# Side-chain changes in a minibinder for a Streptomyces recombinase

A tryptophan, with its broad indole ring, sits in a loop at the target site, among leucines, threonines, a methionine and several charged side chains. The target is a resolvase/invertase-type recombinase catalytic domain-containing protein from an unclassified Streptomyces, and the sequence shown may be just one domain of it. The binder is a helical protein of 90 residues. All structures are computed rather than measured, and every statement about binding is a prediction drawn from a modelled interface.

Target sequence: MKPIYGYLRLLPGLDATTERRLIHQLADFAGAEGFTLTEVFVEQRWQHLTALTALTQRCQADGVNNIVVPSPEHLSTMPELCTLAQQDLQGAIGGVVWIAGNTTTQESPCSLTIPQDGGHP

Starting binder: NFSEKDVIEIKAFLESLKERIKKGFYRVRENTLESFISIQKYVLPRKEKEEALKGLKEIRKLAEKLEKEMPEKGKELKKALDEIEKIVNN

Modelled complex:
């Protein structure tokens, strides 16, 4: 199974119960997608991206090319920055930044601009 | 329609980018046949430099828009961008 690291930020209003729930969500995503999730990096002070920097270094050192976040706001709460942050992070790890909550992608600010329909109604 | 939260997010992103750029500098060891002296240089790879400058350009556009609504915060962000560009072009 391929390795993956998790990342989340303790954004305003995010309590310990929600943090635990989000970690379980990352683990469920990893299991469903055939990844081994061994570590979750948590940004304790959302105003800084110190844990993200450490995560990037760990990915480069360990040859891990996959990161998962719970939803796009963990990359940025500004839609204008979210795509840039995702692209920047993907470039830094030479791989893919996954969004675990994208099974319901209706709320993702990093979603494709074109509506996706799984069927032909 | 920027908020203080947006300023914080831009600052956090710029700080992260700055740290990544600093750590992307790698030591280049140069040798000369005549001197047998190892010269140590710190160089940012061209691809990383180009990517950094492209990202800074996008954020500068955002800072300029923000400056129209929050002049002092916009100027502060532009100073931070200038600092990072100096590091990239070092």
């Amino acid at each position: 199974m391929k390795p993956i690291y998790g990342y989340l930020r303790l954004l305003p209003g995010l309590d310990a119960t929600t943090e635990r729930r989000l970690i379980h969500q990352l683990a469920d995503f990893a299991g469903a997608e055939g990844f081994t999730l061994t570590e979750v990096f948590v940004e304790q002070r959302w105003q800084h991206l110190t844990a993200l920097t450490a995560l990037t270094q760990r990915c480069q050192a360990d040859g891990v090319n996959n990161i998962v976040v719970p939803s796009p706001e963990h990359l940025s709460t500004m839609p204008e920055l979210c795509t840039l942050a995702q692209q920047d992070l993907q470039g830094a790890i030479g791989g893919v930044v996954w969004i675990a909550g994208n099974t319901t992608t209706q709320e993702s600010p990093c979603s494709l601009t074109i509506p996706q329909d799984g069927g032909h109604p | 329609n920027f908020s203080e939260k947006d300023v914080i997010e831009i600052k956090a992103f710029l700080e992260s980018l700055k740290e990544r750029i600093k750590k992307g500098f790698y030591r280049v060891r140069e040798n000369t046949l005549e001197s047998f002296i190892s010269i140590q240089k710190y160089v940012l790879p061209r691809k990383e430099k180009e990517e950094a400058l492209k990202g800074l350009k996008e954020i500068r556009k955002l800072a300029e828009k923000l400056e129209k609504e929050m002049p002092e915060k916009g100027k502060e962000l532009k100073k931070a961008l200038d600092e990072i560009e100096k590091i990239v072009n070092n």

A script chooses the changes, and each variant is built on and compared with the best design so far. At first this is the starting design, which cannot be placed on the target with confidence.

## 1. Aspartate in place of Glu9

Aspartate in place of Glu9, in the binder's first helix, is predicted to be deleterious. The negative charge remains, on a side chain one carbon shorter and less favorable to a helix. Neither design docks reliably, so lost reach is only a possible reason. Glu9 stays.

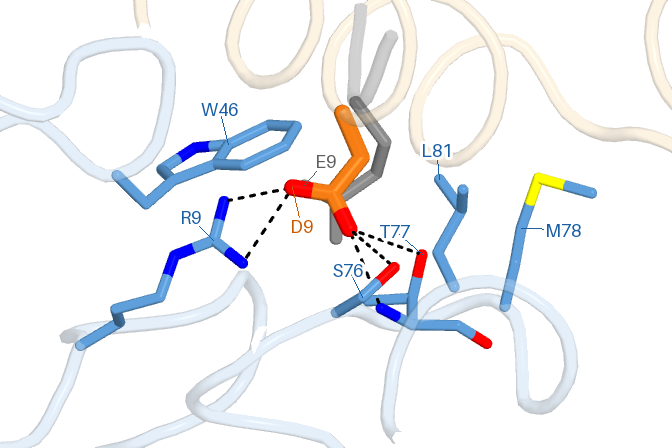
Aspartate in place of binder Glu9, with the old side chain gray, the new one orange and target residues, including Arg9, Ser76, Thr77 and Met78, blue. These views use one predicted model apiece and draw its polar contacts as dashes; the text counts only contacts that most of the models share.

## 2. Glutamate in place of Lys5, aspartate in place of Glu58

With glutamate in place of Lys5 and aspartate in place of Glu58, the modelled interaction gets weaker. One change reverses a charge in the binder's first helix, and the other shortens an acid in its third. There is no dependable pose to tell their effects apart, and both are dropped.

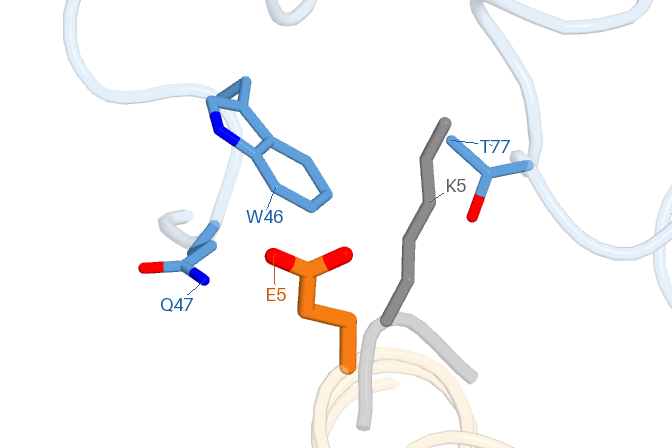
Glutamate in place of binder Lys5, shown with target Trp46, Gln47 and Thr77.

## 3. Glutamate in place of Phe13

The variant with glutamate in place of Phe13 underperforms in silico. A large nonpolar ring in the first helix gives way to a charged group that is costly to bury. The position may need a hydrophobic surface, though the placement of both designs is too uncertain to show one in use. Phe13 is kept.

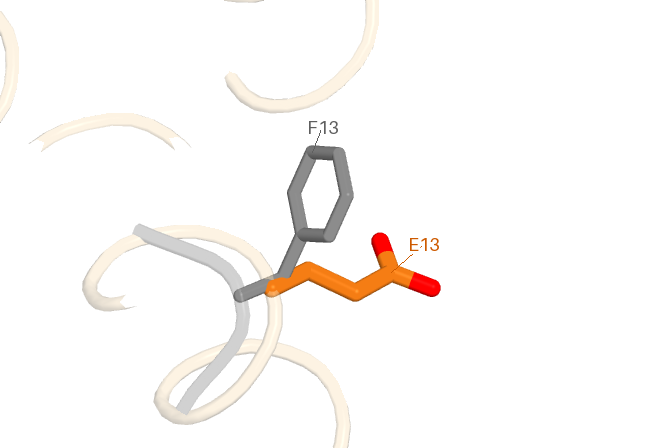
Glutamate in place of binder Phe13, with the old binder laid onto the new pose and no target residue close enough to draw.

## 4. Serine in place of Lys23

Serine in place of Lys23 is predicted to be neutral. Trading a long, positive side chain in the first helix for a small hydroxyl leaves the binding mode unresolved and suggests that the charge contributes little. The starting design remains the best design so far.

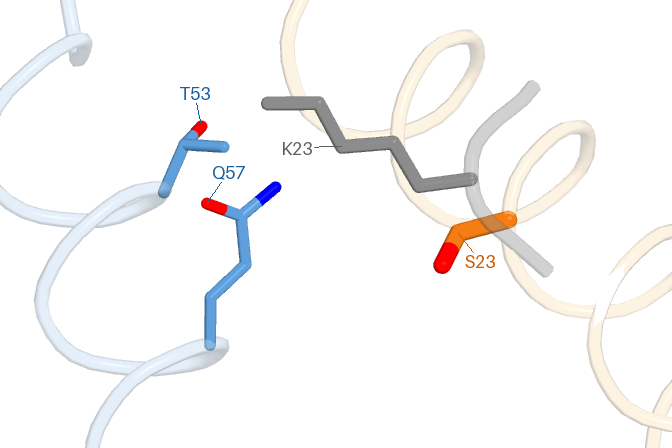
Serine in place of binder Lys23, shown with target Thr53 and Gln57.

## 5. Glutamine in place of Glu9

With glutamine in place of Glu9, the design is expected to be a weaker binder. Glutamine keeps the length and can still hydrogen bond, but it has no charge. Set beside the aspartate result, this suggests that both length and charge matter, although no trustworthy pose confirms it. The change is discarded.

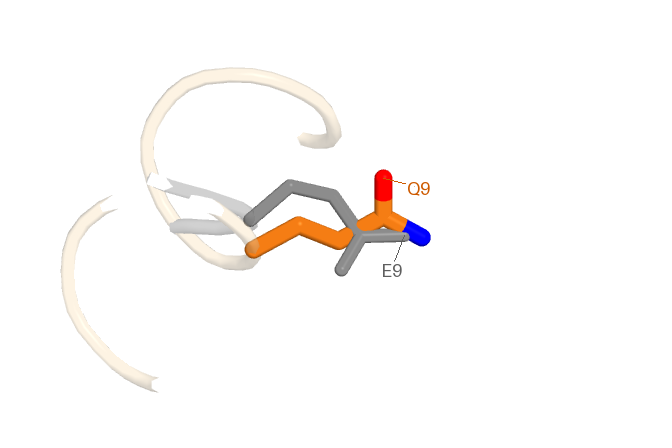
Glutamine in place of binder Glu9, with the old binder laid onto the new pose and no target residue within drawing range.

## 6. Leucine in place of Phe13

Leucine in place of Phe13 gives a variant predicted to bind more weakly. Leucine is nonpolar and well suited to a helix, so hydrophobic character alone seems insufficient. The size or flatness of the ring may count, but the docking is still uncertain. Phenylalanine stays.

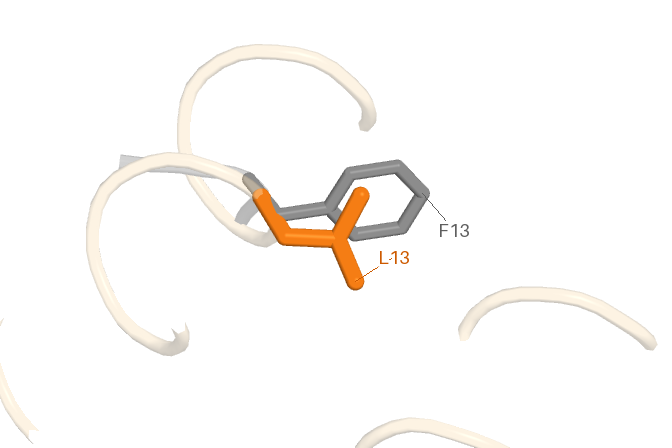
Leucine in place of binder Phe13, with the old binder laid onto the new pose and no target residue near enough to appear.

## 7. Valine in place of Phe13

The modelled interaction gets weaker with valine in place of Phe13. Valine is smaller than leucine and branches next to the backbone, which helices tolerate less well. No reliable contacts are available, but all three substitutions fit the idea that the large ring is useful. Valine is not adopted.

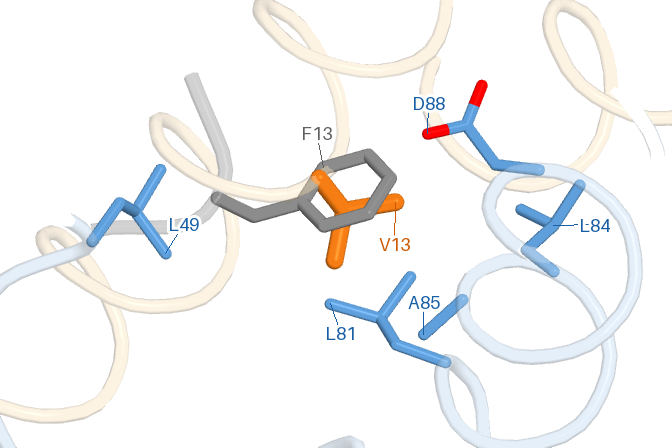
Valine in place of binder Phe13, shown with target Leu49, Leu81, Leu84, Ala85 and Asp88.

## 8. Glutamate in place of Ile10

Glutamate in place of Ile10 is predicted to be deleterious. It puts a charge on a nonpolar position in the first helix, directly after the binder's Glu9. That could disturb packing within the binder or against the target, and the unsettled poses cannot say which. Ile10 is retained.

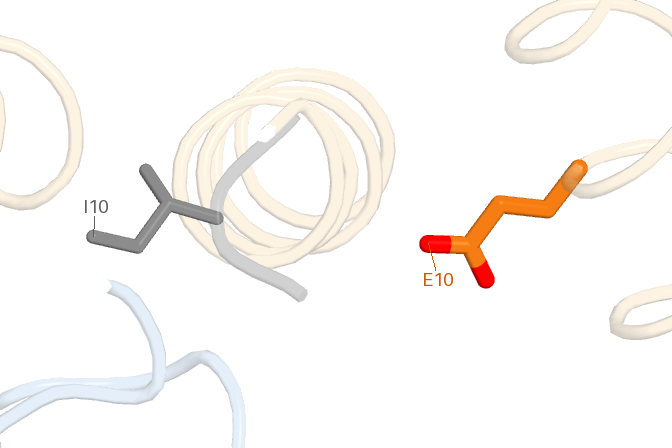
Glutamate in place of binder Ile10, with the old binder laid onto the new pose and no target residue close enough to draw.

## 9. Asparagine in place of Glu9

A design carrying asparagine in place of Glu9 underperforms in silico. Asparagine gives up both the length and the charge of glutamate. The result agrees with the other substitutions here, again without a credible pose to explain it, and glutamate stays.

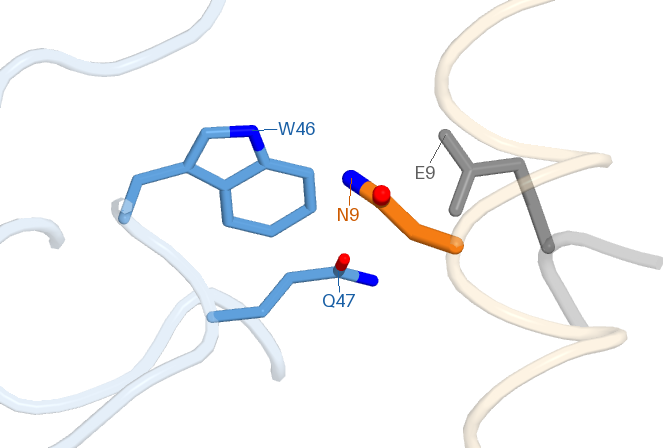
Asparagine in place of binder Glu9, with the old binder laid onto the new pose and target Trp46 and Gln47 drawn.

## 10. Aspartate in place of Arg20, leucine in place of Lys23

With aspartate in place of Arg20 and leucine in place of Lys23, the variant is predicted to bind more weakly. The first helix loses two positive charges and gains a negative one. The tolerance of serine at position 23 casts some suspicion on Asp20, but neither change is isolated and the binder has no settled placement. Both are dropped.

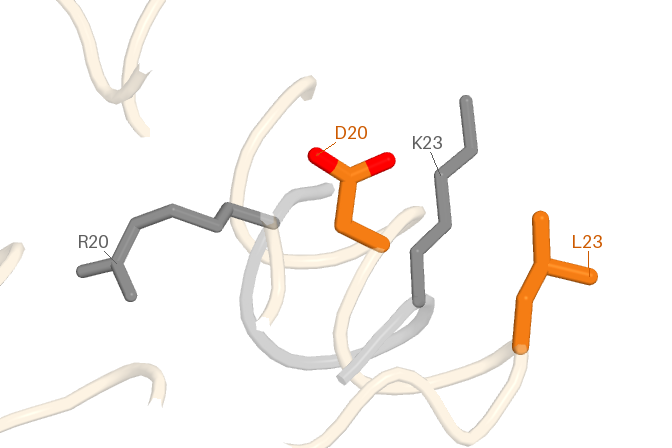
Aspartate in place of binder Arg20 and leucine in place of Lys23, with the old binder laid onto the new pose and no target residue in range.

## 11. Aspartate in place of Glu9, glutamate in place of Ala12

Aspartate in place of Glu9, together with glutamate in place of Ala12, makes the modelled interaction weaker. The second change adds bulk and charge one helical turn from the first. Asp9 is already unfavorable alone and the pose remains doubtful, so the effect of Glu12 is unknown. Neither is kept.

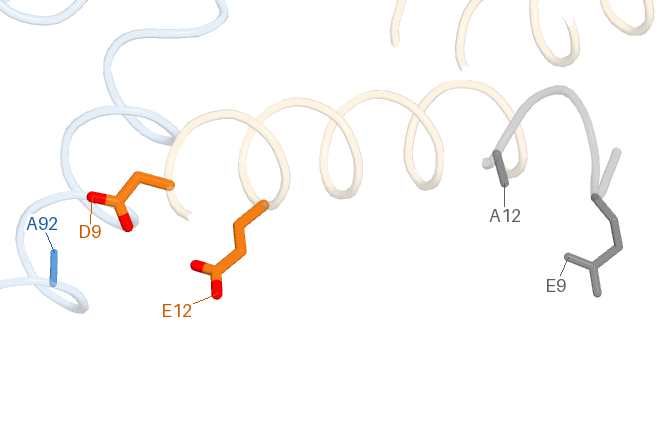
Aspartate in place of binder Glu9 and glutamate in place of Ala12, with the old binder laid onto the new pose and target Ala92 drawn.

## 12. Threonine in place of Lys23

Threonine in place of Lys23 leaves predicted binding about the same. Like serine, it is short, polar and uncharged, and it brings no well-defined docking. The position appears tolerant of small polar residues. The starting design is still the best design so far.

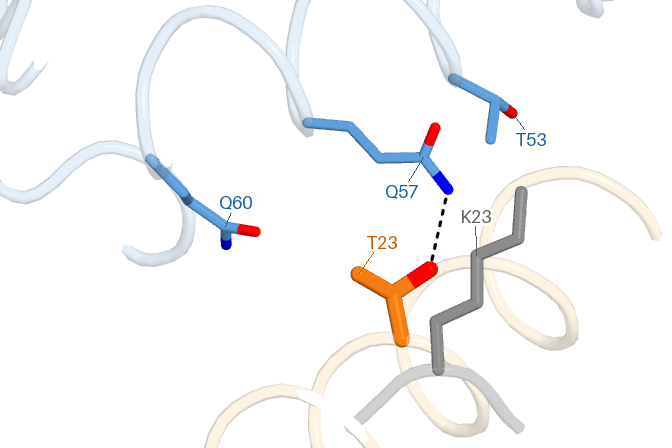
Threonine in place of binder Lys23, shown with target Thr53, Gln57 and Gln60.

## 13. Valine in place of Lys18

The variant with valine in place of Lys18 outperforms in silico. The binder now settles into a defined pose, yet Val18, in the first helix, makes no lasting contact with the target, so its contacts do not explain the gain. A compact nonpolar residue replacing a flexible, charged one may act indirectly, through the binder's own packing. This becomes the best design so far, and Val18 is carried forward.

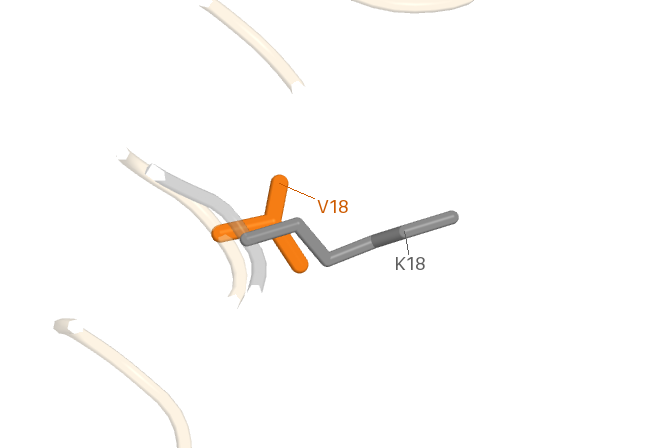
Valine in place of binder Lys18, with no target residue close enough to draw.

## 14. Tyrosine in place of Ile8, tyrosine in place of Ala12

With tyrosine in place of both Ile8 and Ala12, the design is expected to be a much weaker binder. In the best design so far, these first-helix residues meet one target loop, Ile8 resting against Trp46 and Gln47, and Ala12 against Leu49. With the tyrosines, the defined pose is lost. Two bulky rings probably crowd a close fit, although the blame cannot be divided between them. Both are discarded.

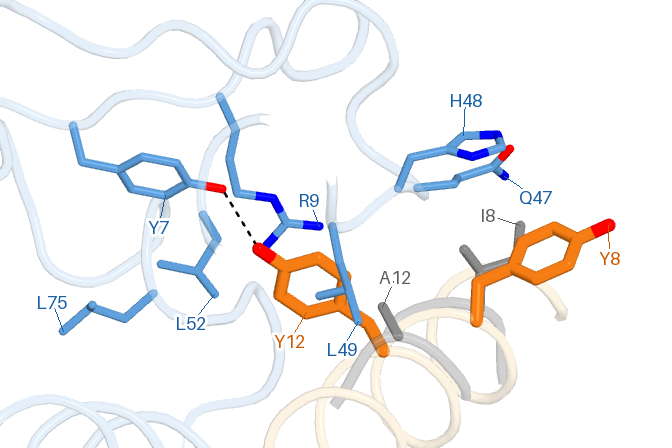
Tyrosines in place of binder Ile8 and Ala12, shown with target residues including Arg9, Gln47, His48 and Leu49.

## 15. Phenylalanine in place of Ile8

Phenylalanine in place of Ile8 is predicted to be strongly deleterious. Isoleucine lies against the target's Trp46 and Gln47, whereas the phenylalanine variant cannot be docked with confidence. An aromatic ring might seem a natural partner for tryptophan, but this one change is enough to unsettle the complex, perhaps because the space suits a smaller, branched shape. Ile8 stays.

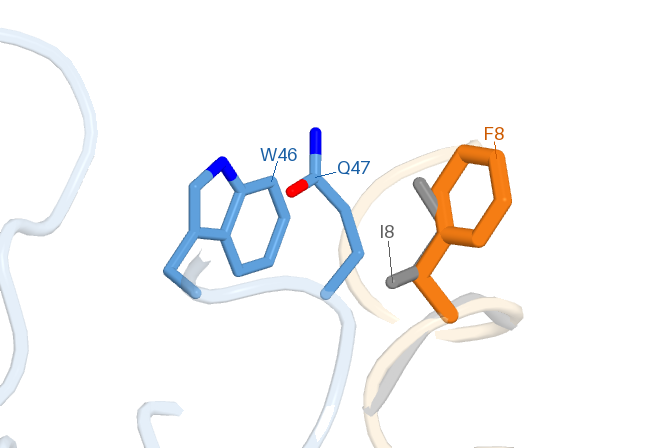
Phenylalanine in place of binder Ile8, with the variant laid onto the earlier design's pose and target Trp46 and Gln47 drawn.

## 16. Leucine in place of Ile10, leucine in place of Gln40

With leucine in place of both Ile10 and Gln40, the variant is predicted to bind much more tightly. Leu10 nestles against the target's Met78, as isoleucine does, keeping a nonpolar partner for that flexible side chain. Position 40, in the second helix, has no persistent target contact before or after.

The wider difference is a shift in pose. Binder Glu9 gains contact with target Ser76, while binder Glu15 and Ser16 form hydrogen bonds to target His48 and Thr53, respectively. Binder Leu62 loses its contacts with target Glu80 and Leu81. The leucines may reseat the helices so that polar groups on the first one find partners, but neither can be credited alone. Both are carried forward in the new best design so far.

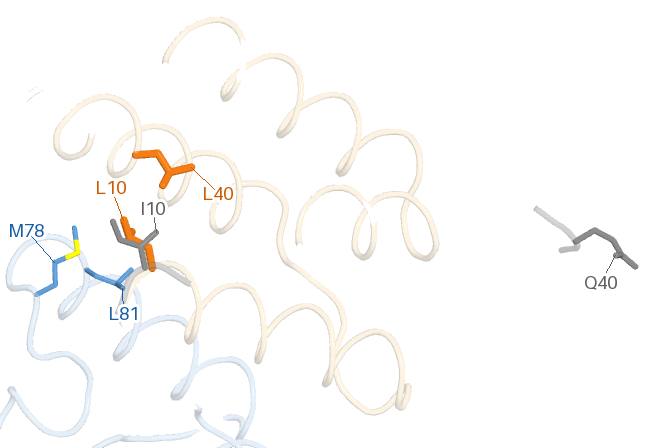
Leucines in place of binder Ile10 and Gln40, shown with target Met78 and Leu81.

## 17. Alanine in place of Glu67

Alanine in place of Glu67 is predicted to be neutral. Neither residue engages the target consistently from this spot in the third helix, and both favor helices, which plausibly explains why the charge is dispensable. The change is not kept.

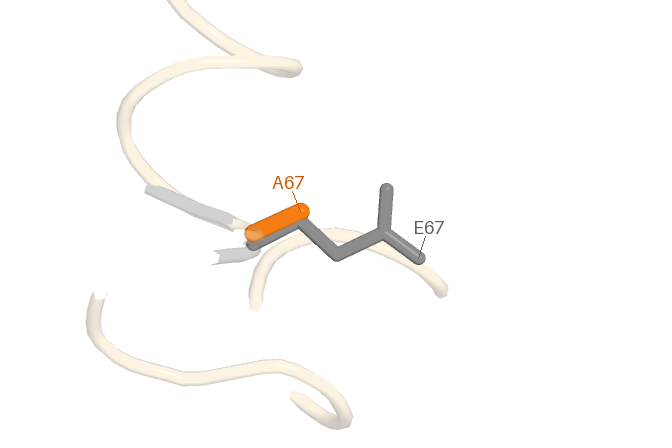
Alanine in place of binder Glu67, with no target residue near enough to appear.

## The best design and the target's preferences

The best design overall is variant 16, with Leu10, Val18 and Leu40. It has a confidently modelled interface and is expected to be a much stronger binder than the starting design.

Final binder: NFSEKDVIELKAFLESLVERIKKGFYRVRENTLESFISILKYVLPRKEKEEALKGLKEIRKLAEKLEKEMPEKGKELKKALDEIEKIVNN

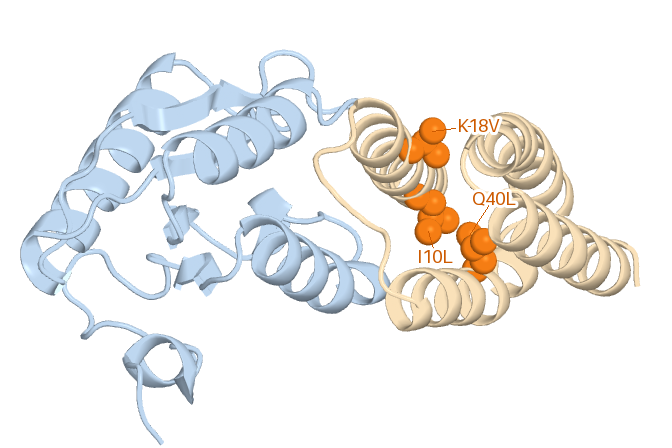
The whole final complex, with the target pale blue, the binder pale orange and side chains that differ from the start as orange spheres.

The predictions favor a first helix that fits closely against the target's loops. Binder Lys5 and Ile8 meet Trp46, Ala12 meets Leu49, and Asp6 and Leu10 meet Met78. Glu9 forms a salt bridge with target Arg9 and hydrogen bonds to Thr77, including its backbone, which may explain the preference for a long acid. Phe13 spreads across target Leu81, Leu84, Ala85 and Asp88, a patch that smaller side chains probably cover less well. Both readings are inferences, since the substitutions at positions 9 and 13 precede any reliable pose.

Further along, binder Glu15 and Ser16 supply hydrogen bonds, and Arg20 pairs with target Asp88. In the following loop, Phe25 lies against target Thr53, Thr56, Gln57 and Gln60, while Tyr26 hydrogen bonds to Asp88. From the second helix, Ser35, Phe36, Ile39, Tyr42 and Val43 together cover target Met78, Glu80, Leu81 and Leu84. These contacts are modelled, but none of these binder residues is varied alone.

Overall, the predictions favor a branched aliphatic residue at binder position 8, glutamate at 9, a nonpolar residue at 10, phenylalanine at 13 and, more tentatively, a small residue at 12 and arginine at 20. They also favor keeping Val18 and the Leu10 and Leu40 pair, even though positions 18 and 40 make no steady target contact. They weigh against an aromatic ring at 8, a shorter or uncharged side chain at 9, an acid at 10, and a smaller or acidic residue at 13.